# Tuning a nanobody against a Nitrosospira DUF3168 protein

The starting design was a 116-residue nanobody modelled against a DUF3168 domain-containing protein from Nitrosospira.

Target sequence: MPSKREQILSAVVTLLTGATPAGANVFRSRVTAIGREESPAIIVRPEEDIPEKQFAGMTISTLAMAIDVYTRGDVPDQLADPIIAAAHARIMADPTLSGLASLTLQGPAKWEMHEADQTAGFATFLYHVRYTTKVYDLTQ

Starting binder: EVQLVESGGGQVETGGSLRLSCQASGSLSSVYYAAWFRQRPGKEREFVATINRSGTYTTYGSSVKGRFTISRDNAKSTVYLQMNSLKPEDTAVYYCYALSSGGQSWGQGTQVTVSS

The two are predicted to dock like this:
Amino acid sequence: MPSKREQILSAVVTLLTGATPAGANVFRSRVTAIGREESPAIIVRPEEDIPEKQFAGMTISTLAMAIDVYTRGDVPDQLADPIIAAAHARIMADPTLSGLASLTLQGPAKWEMHEADQTAGFATFLYHVRYTTKVYDLTQ
Amino acid sequence: EVQLVESGGGQVETGGSLRLSCQASGSLSSVYYAAWFRQRPGKEREFVATINRSGTYTTYGSSVKGRFTISRDNAKSTVYLQMNSLKPEDTAVYYCYALSSGGQSWGQGTQVTVSS
Repeated sequence: MPSKREQILSAVVTLLTGATPAGANVFRSRVTAIGREESPAIIVRPEEDIPEKQFAGMTISTLAMAIDVYTRGDVPDQLADPIIAAAHARIMADPTLSGLASLTLQGPAKWEMHEADQTAGFATFLYHVRYTTKVYDLTQ
Repeated sequence: EVQLVESGGGQVETGGSLRLSCQASGSLSSVYYAAWFRQRPGKEREFVATINRSGTYTTYGSSVKGRFTISRDNAKSTVYLQMNSLKPEDTAVYYCYALSSGGQSWGQGTQVTVSS
């Protein structure tokens, strides 16, 4: 049974797969380079998960969930924009993620450019996902 | 893990209607998201529609919005896709998808063919 953090990350992969100009190129974390045929791509990963409060056998946590948008082209940040807009609309249409979370809030965004034969860009958009687990059971 | 079985596919004329059904092996109340995806010949699998657990949020792909409706009936453990005003470009294998606490589940797919 996956942890609630993993359930949240899987829910976001579900919401985004096939739903943006990145198509089916939606990955749950990726340590290998994104190939040319896998671009544009979305990568869903945890950035940080902070147990904010423990009370009455429950832990209340804030997950900083990162949505990475990888593009290749002359203006990669411009190419990422429609993907980011579509992804944002999908995530924020259900801000409790069907009850997996108490709240989802937009966090900061950052853009990076990478050296390549063709200019590559990496846009990272954070979402702060508040959720609760039992102190002794990360799955509940 | 939830098991999913689609039905209701088949051949239909342009402008016609079909309703796809997706029967879940357990209670749908434990399914956080249900969705339909499709794969057209030679194309990537694409998003069709999503419905959240309570049914309060539905989302549709731009090519089907206004013509297709996703719904769920928890008493029957079934997710539906009502497809109206069908076009030849709607020809695809349609896949039911569910995300629950046990993980992700996909159906086997059902063929929809829209003839001109």

Every structure and binding verdict here came from computation, not measurement. Numbering is sequential along each chain, with no antibody scheme.

In the binder's first loop, CDR1, Tyr33 lay among target Ala11, Leu15, Leu97 and Ser98, with Tyr32 against target Ser98 and Leu100. In CDR2, Arg53 met target Ser98 and Tyr57 met target Ala93. CDR3's Tyr97 and Leu99 covered the target helix bearing Ser10, Ala11 and Thr14, while framework Phe47 rested on target Gly18.

Each design was made from, and compared with, the best so far, called the reference. Mutations always refer to the binder.

## Tyr33→Lys and Tyr97→Thr

Besides its packing, Tyr33 hydrogen-bonded to target Asp94 and the Ser98 backbone. Tyr97 hydrogen-bonded to target Thr14. With lysine and threonine in their places, the modelled complex seemed more loosely bound. No reliable pose emerged, possibly because neither replacement could supply a broad ring tipped with a hydroxyl.

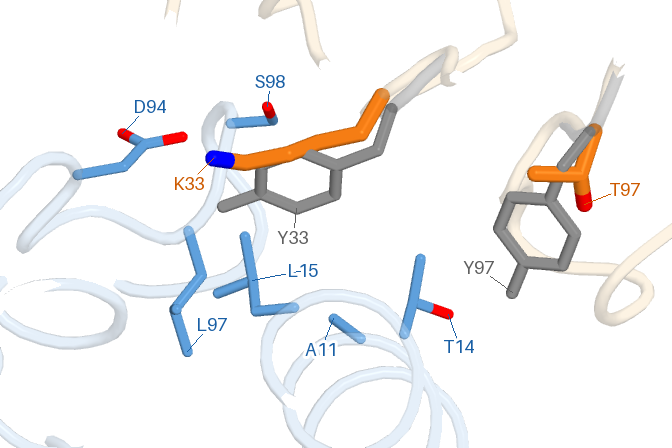
Tyr33→Lys and Tyr97→Thr, with old side chains gray, new ones orange, and target residues including Thr14, Leu15 and Asp94 blue. These views use one predicted model apiece and draw its polar contacts as dashes; the text goes by what most predictions agree on, which may be fewer bonds.

## Tyr33→Phe and Tyr57→Phe

This design removed the hydroxyls from Tyr33, partner of target Asp94, and Tyr57, neighbour of target Ala93. The pair seemed to diminish predicted affinity. The binder's placement was uncertain, but since both rings remained, lost hydrogen bonds at position 33 were a plausible cause.

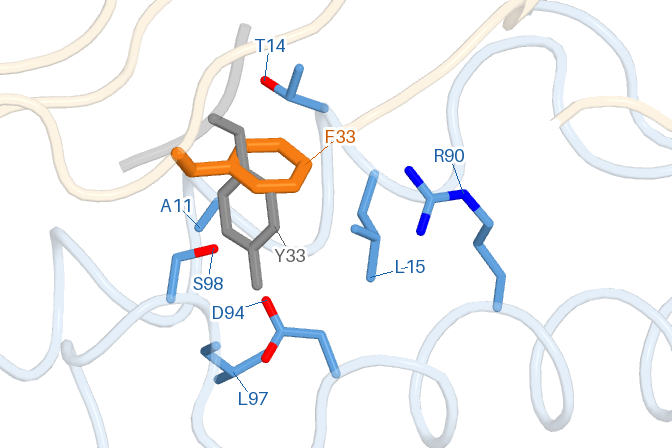
Tyr33→Phe among target Ala11, Leu15, Asp94 and Ser98.

## Thr50→Trp and Ser101→Val

Thr50 in CDR2 had no consistent partner, and Ser101 in CDR3 grazed target Met1, Pro2 and Gln7. With tryptophan and valine, the binder was expected to bind less tightly. Added bulk may have crowded the interface, though there was no dependable structure to check.

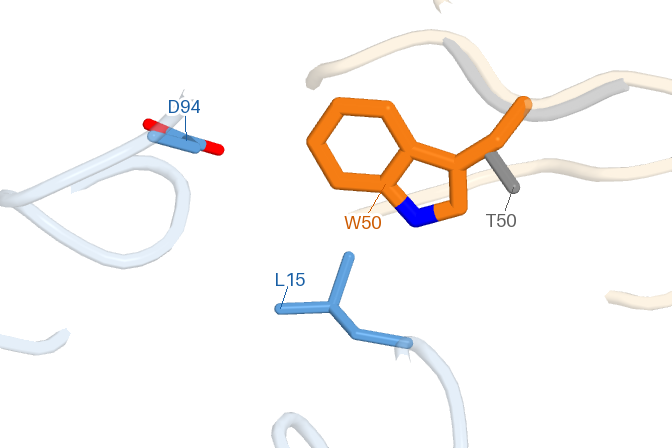
Thr50→Trp near target Leu15 and Asp94.

## Tyr33→Val and Leu99→Tyr

Valine replaced the ring lying against target Leu15 and Leu97, and tyrosine replaced the leucine on target Ser10 and Ala11. The prediction flagged a possible affinity loss. New contacts were unresolved; valine may have been too short, or tyrosine too large.

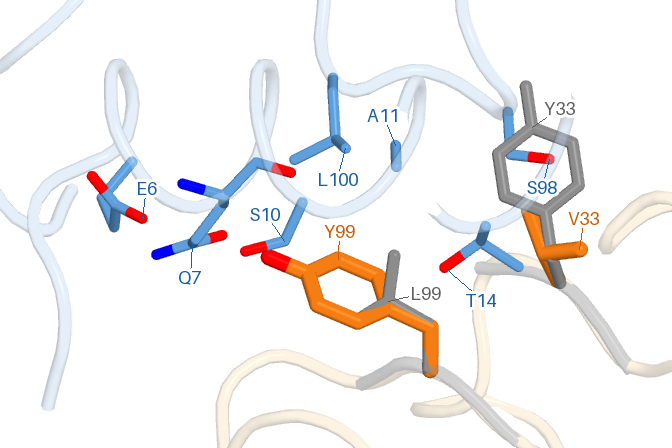
Leu99→Tyr and Tyr33→Val with target Ser10, Ala11, Thr14 and Ser98.

## Leu99→Phe and Gly103→Ser

Leu99 sat on target Ser10 and Ala11, while Gly103, also in CDR3, made no lasting contact. With both mutated, the complex was predicted to form less readily. The pose was unclear, but a rigid ring may have fitted poorly against the helix.

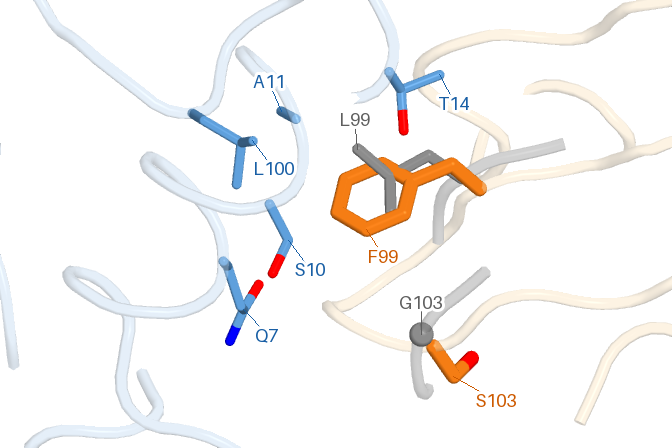
Leu99→Phe and Gly103→Ser with target Gln7, Ser10, Ala11 and Thr14.

## Asn52→Asp and Ser101→Asp

Asn52 in CDR2 brushed target Asp94 and Ser98, and Ser101 brushed the target's N-terminus. With aspartate at both, the computed complex seemed more loosely bound. It had no trustworthy pose, though repulsion between binder Asp52 and target Asp94 was a reasonable suspect.

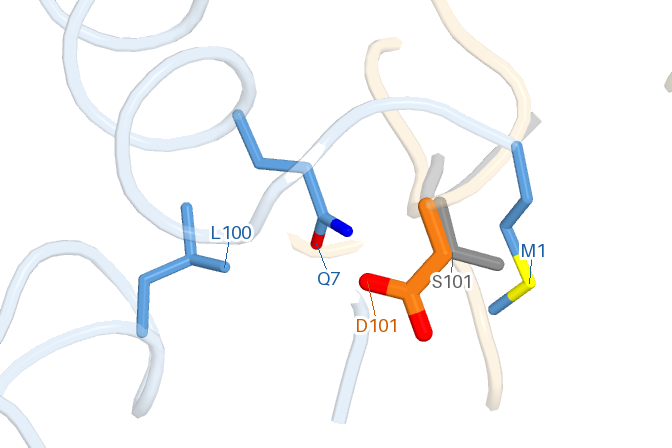
Ser101→Asp near target Met1, Gln7 and Leu100.

## Thr59→Ala and Gly102→Met

Thr59 in CDR2 only skimmed target Arg90, and Gly102 in CDR3 had no regular partner. Together, the mutations seemed to enhance predicted affinity, and this design became the reference.

Ala59 packed against target Arg90, Met102 reached target Met1, and binder Tyr57 gained contact with target Leu15. Alanine may have let CDR2 settle closer while methionine added nonpolar surface, but their contributions could not be separated.

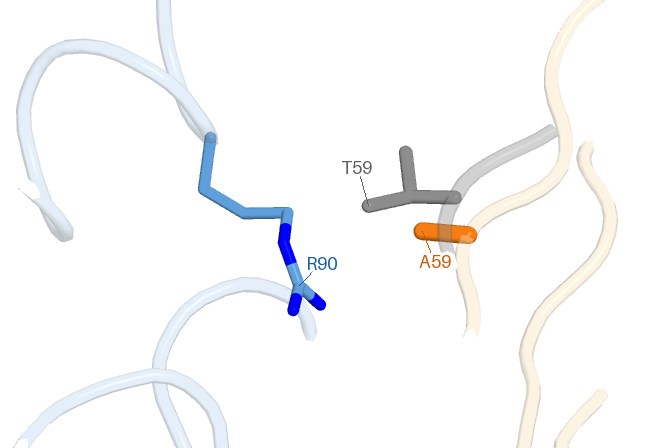
Thr59→Ala beside target Arg90.

## Ala59→Thr and Ser100→Glu

Ala59, against target Arg90, reverted to threonine, and CDR3's Ser100, which lacked a steady contact, became glutamate. The binder was expected to bind far less tightly. It could not be placed reliably. Disturbed packing at target Arg90 may have contributed, as may the long glutamate.

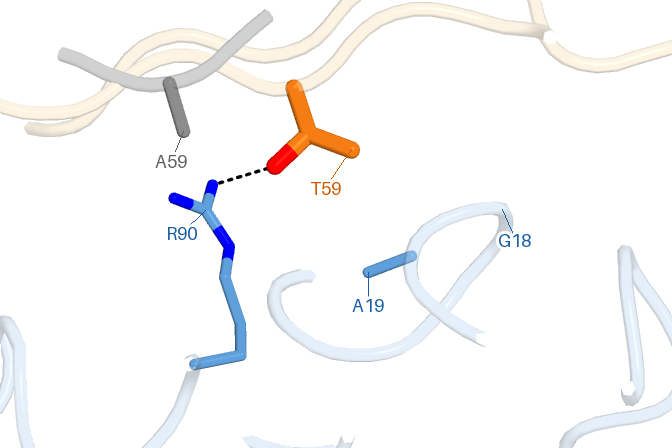
Ala59→Thr with target Gly18, Ala19 and Arg90.

## Tyr32→Phe and Leu99→Asp

In the reference, Tyr32 hydrogen-bonded to target Gln7, and Leu99 still covered target Ser10 and Ala11. These mutations were flagged for a possible large loss of predicted affinity. No clear pose resulted. Losing the hydroxyl or burying a charge against the helix could each have been costly.

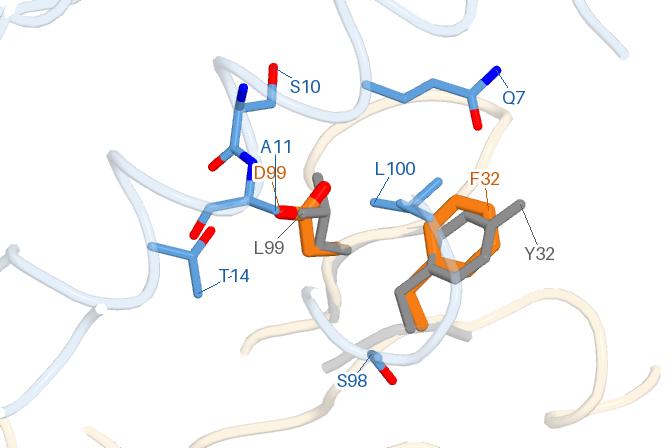
Leu99→Asp and Tyr32→Phe with target Gln7, Ser10, Ala11 and Leu100.

## Tyr57→Phe

Tyr57, now touching target Leu15, Ala93 and Asp94, lost its hydroxyl with no accompanying mutation. The complex was predicted to form more readily, making this the new reference.

Phe57 kept those contacts and added target Arg90. The patch apparently suited a plain ring, perhaps because no hydroxyl had to shed water. This also pointed to Tyr33→Phe as the trouble in the earlier pairing, although the background differed.

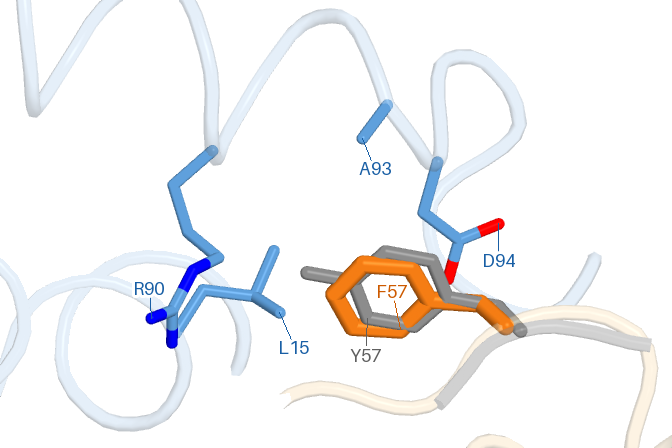
Tyr57→Phe among target Leu15, Arg90, Ala93 and Asp94.

## Tyr32→Ala and Tyr97→Trp

Tyr32 bonded to target Gln7 and leaned on target Leu100; Tyr97 bonded to target Thr14. With alanine and tryptophan, the modelled complex seemed far more loosely bound. Its geometry was uncertain, but the missing hydroxyls and altered side-chain sizes probably spoiled those interactions.

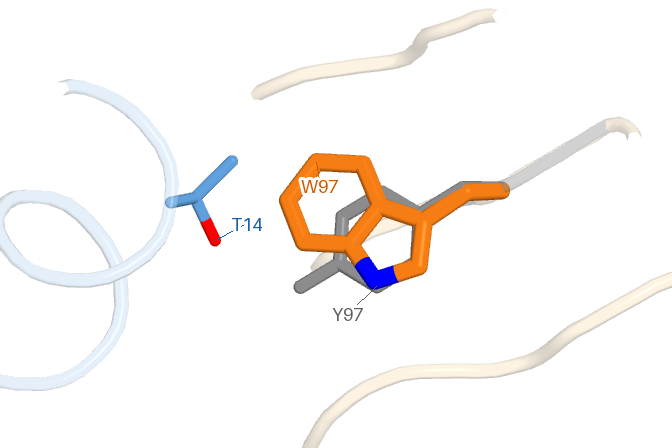
Tyr97→Trp beside target Thr14.

## Asn52→Asp and Leu99→Phe

Asn52 by now hydrogen-bonded to target Asp94, while Leu99 remained on the helix. Mutating both seemed to diminish predicted affinity sharply, leaving no credible pose. Both mutations had appeared in earlier losing pairs. Aspartate lacks asparagine's hydrogen-bond donor and would likely repel target Asp94, but neither change was tested alone.

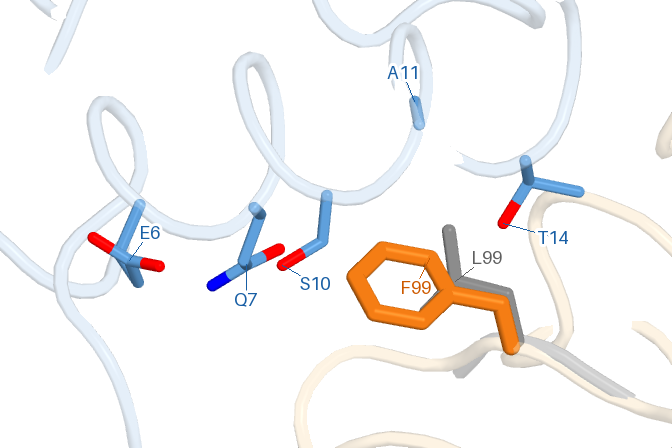
Leu99→Phe with target Gln7, Ser10, Ala11 and Thr14.

## Phe57→Ala and Ser101→Leu

Phe57 spanned target Leu15, Arg90, Ala93 and Asp94, whereas Ser101 hardly reached target Met1, Pro2 and Gln7. With alanine and leucine, the binder was expected to bind much less tightly. New contacts could not be assigned. Alanine presumably left the ring's patch uncovered, and leucine may have crowded the target's N-terminus.

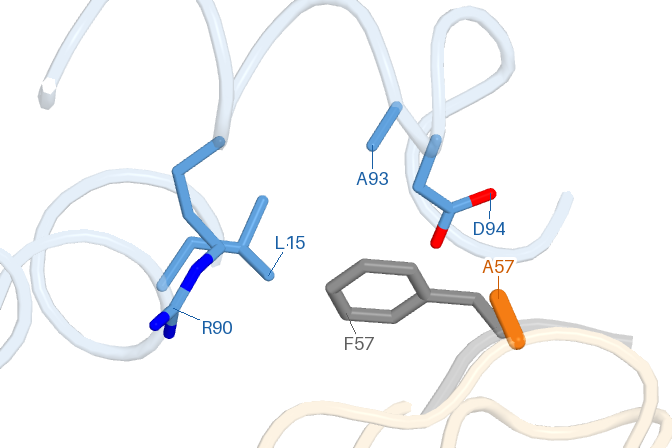
Phe57→Ala with target Leu15, Arg90, Ala93 and Asp94.

## Phe57→Glu and Tyr97→His

Glutamate replaced the ring beside target Arg90 and Asp94, and histidine replaced the partner of target Thr14. The prediction flagged a possible large affinity loss and gave no settled pose. Any attraction to target Arg90 may have been outweighed by lost packing, the nearby aspartate or histidine's shorter reach.

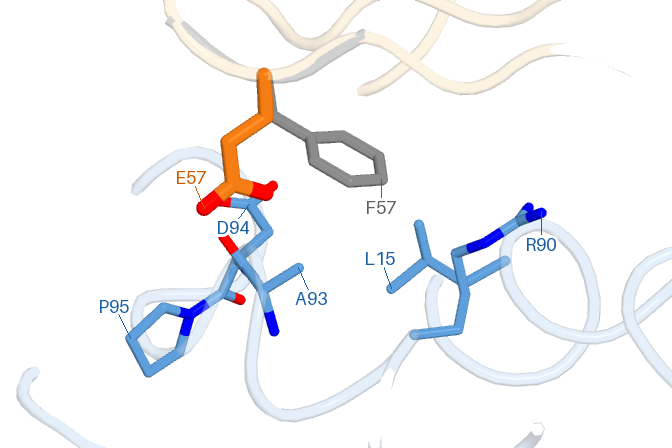
Phe57→Glu with target Leu15, Arg90, Asp94 and Pro95.

## Asn52→Ser and Leu99→Gln

This design shortened the partner of target Asp94 and put a long amide where leucine met target Ser10 and Ala11. The complex was predicted to form far less readily. Without a firm pose, the cause stayed open: serine may have fallen short, or glutamine may have fitted the helix poorly.

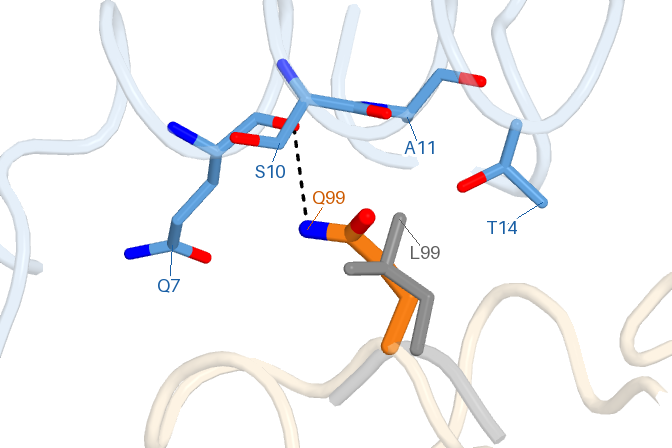
Leu99→Gln with target Gln7, Ser10, Ala11 and Thr14.

## Ser101→Ala and Gln104→Asn

Ser101 lightly touched target Met1, Pro2 and Gln7, and CDR3's Gln104 had no stable contact. With both trimmed, the computed complex seemed more tightly bound, and the pair was carried forward.

Contacts at both positions stayed essentially the same, although binder Phe47 gained packing against target Arg90. The local contacts did not explain the gain.

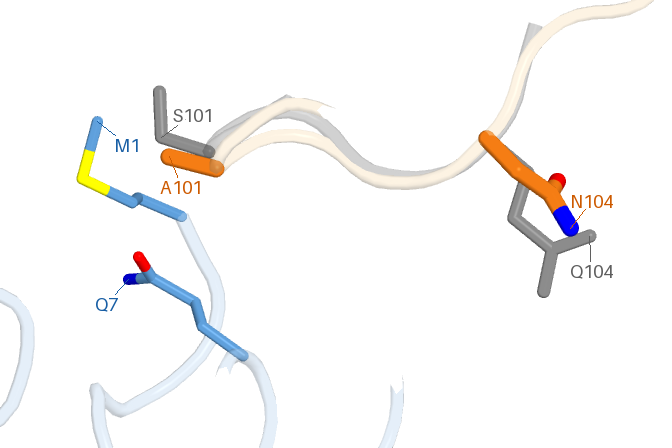
Ser101→Ala and Gln104→Asn with target Met1 and Gln7.

## Phe57→Leu

Leucine replaced the ring covering target Leu15, Arg90, Ala93 and Asp94. The mutation seemed to leave predicted affinity about intact, so the reference kept Phe57.

Leu57 retained only target Ala93 and Asp94, and CDR1 lost hydrogen bonds to target Gln7 and the Ser98 backbone. Meanwhile, binder Phe47 gained target Thr17 and Ala24, and binder Arg53 packed against target Ser98. The gains and losses may have cancelled.

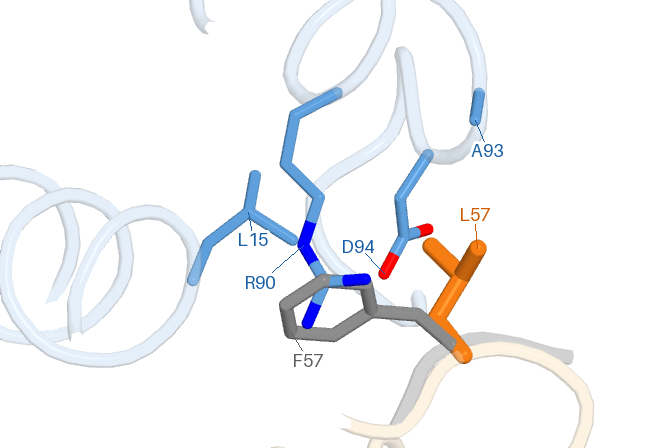
Phe57→Leu with target Leu15, Arg90, Ala93 and Asp94.

## Leu99→Asn and Ser100→Asp

Leu99 lay against target Ser10 and Ala11, while Ser100 still had no consistent partner. With asparagine and aspartate, the binder was expected to bind more tightly, and this design became the reference.

Asn99 hydrogen-bonded to target Ser10 and Thr14 while packing against target Ala11 and Thr14. Elsewhere, binder Asn52 gained packing with target Asp94, and Met102 with target Pro2. A short, neutral amide probably matched the helix's hydroxyls. Asp100 made no steady contact, but an indirect contribution remained possible.

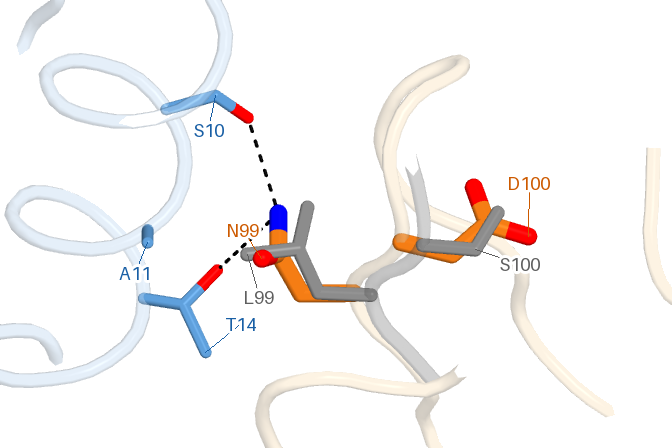
Leu99→Asn and Ser100→Asp with target Ser10, Ala11 and Thr14.

## The final design

That last design was the best overall, with a confidently modelled interface and far better predicted binding than the start. It carried Tyr57→Phe, Thr59→Ala, Leu99→Asn, Ser100→Asp, Ser101→Ala, Gly102→Met and Gln104→Asn. In its model, Ala101 packed against target Met1 and Gln7, and Asn104 hydrogen-bonded to target Thr14.

Final binder: EVQLVESGGGQVETGGSLRLSCQASGSLSSVYYAAWFRQRPGKEREFVATINRSGTFTAYGSSVKGRFTISRDNAKSTVYLQMNSLKPEDTAVYYCYANDAMGNSWGQGTQVTVSS

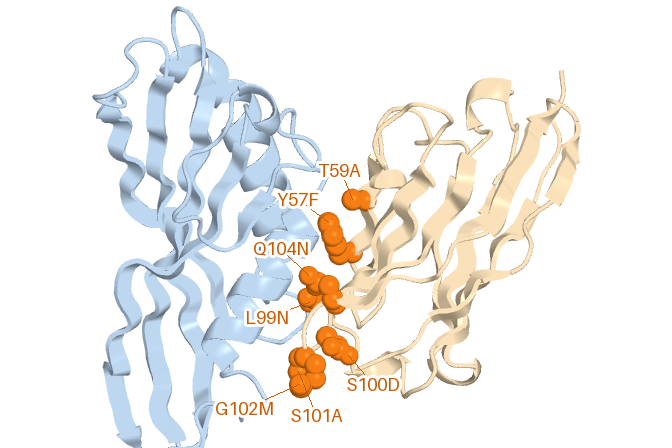
The final complex, with the target pale blue, the binder pale orange and side chains that differ from the start as orange spheres.

## What this target wants from a binder

The predictions favored keeping tyrosines at binder positions 32, 33 and 97, where they combined packing with hydrogen bonds to target Gln7, Asp94 and Thr14, respectively. Every design that replaced one fared worse, though always alongside another mutation.

Short, neutral amides suited the polar sites: Asn52 facing target Asp94, and Asn99 and Asn104 facing the helix around target Thr14. Position 57 favored a sizeable nonpolar side chain, either phenylalanine or leucine. Paired mutations also supported small alanines at 59 and 101, and methionine at 102 against the target's N-terminus.

The predictions argued against aspartate at 52, alanine or glutamate at 57, rings, aspartate or glutamine at 99, and extra bulk at 50 or 101. Those warnings all came from double mutants, so each is a lead to test on its own.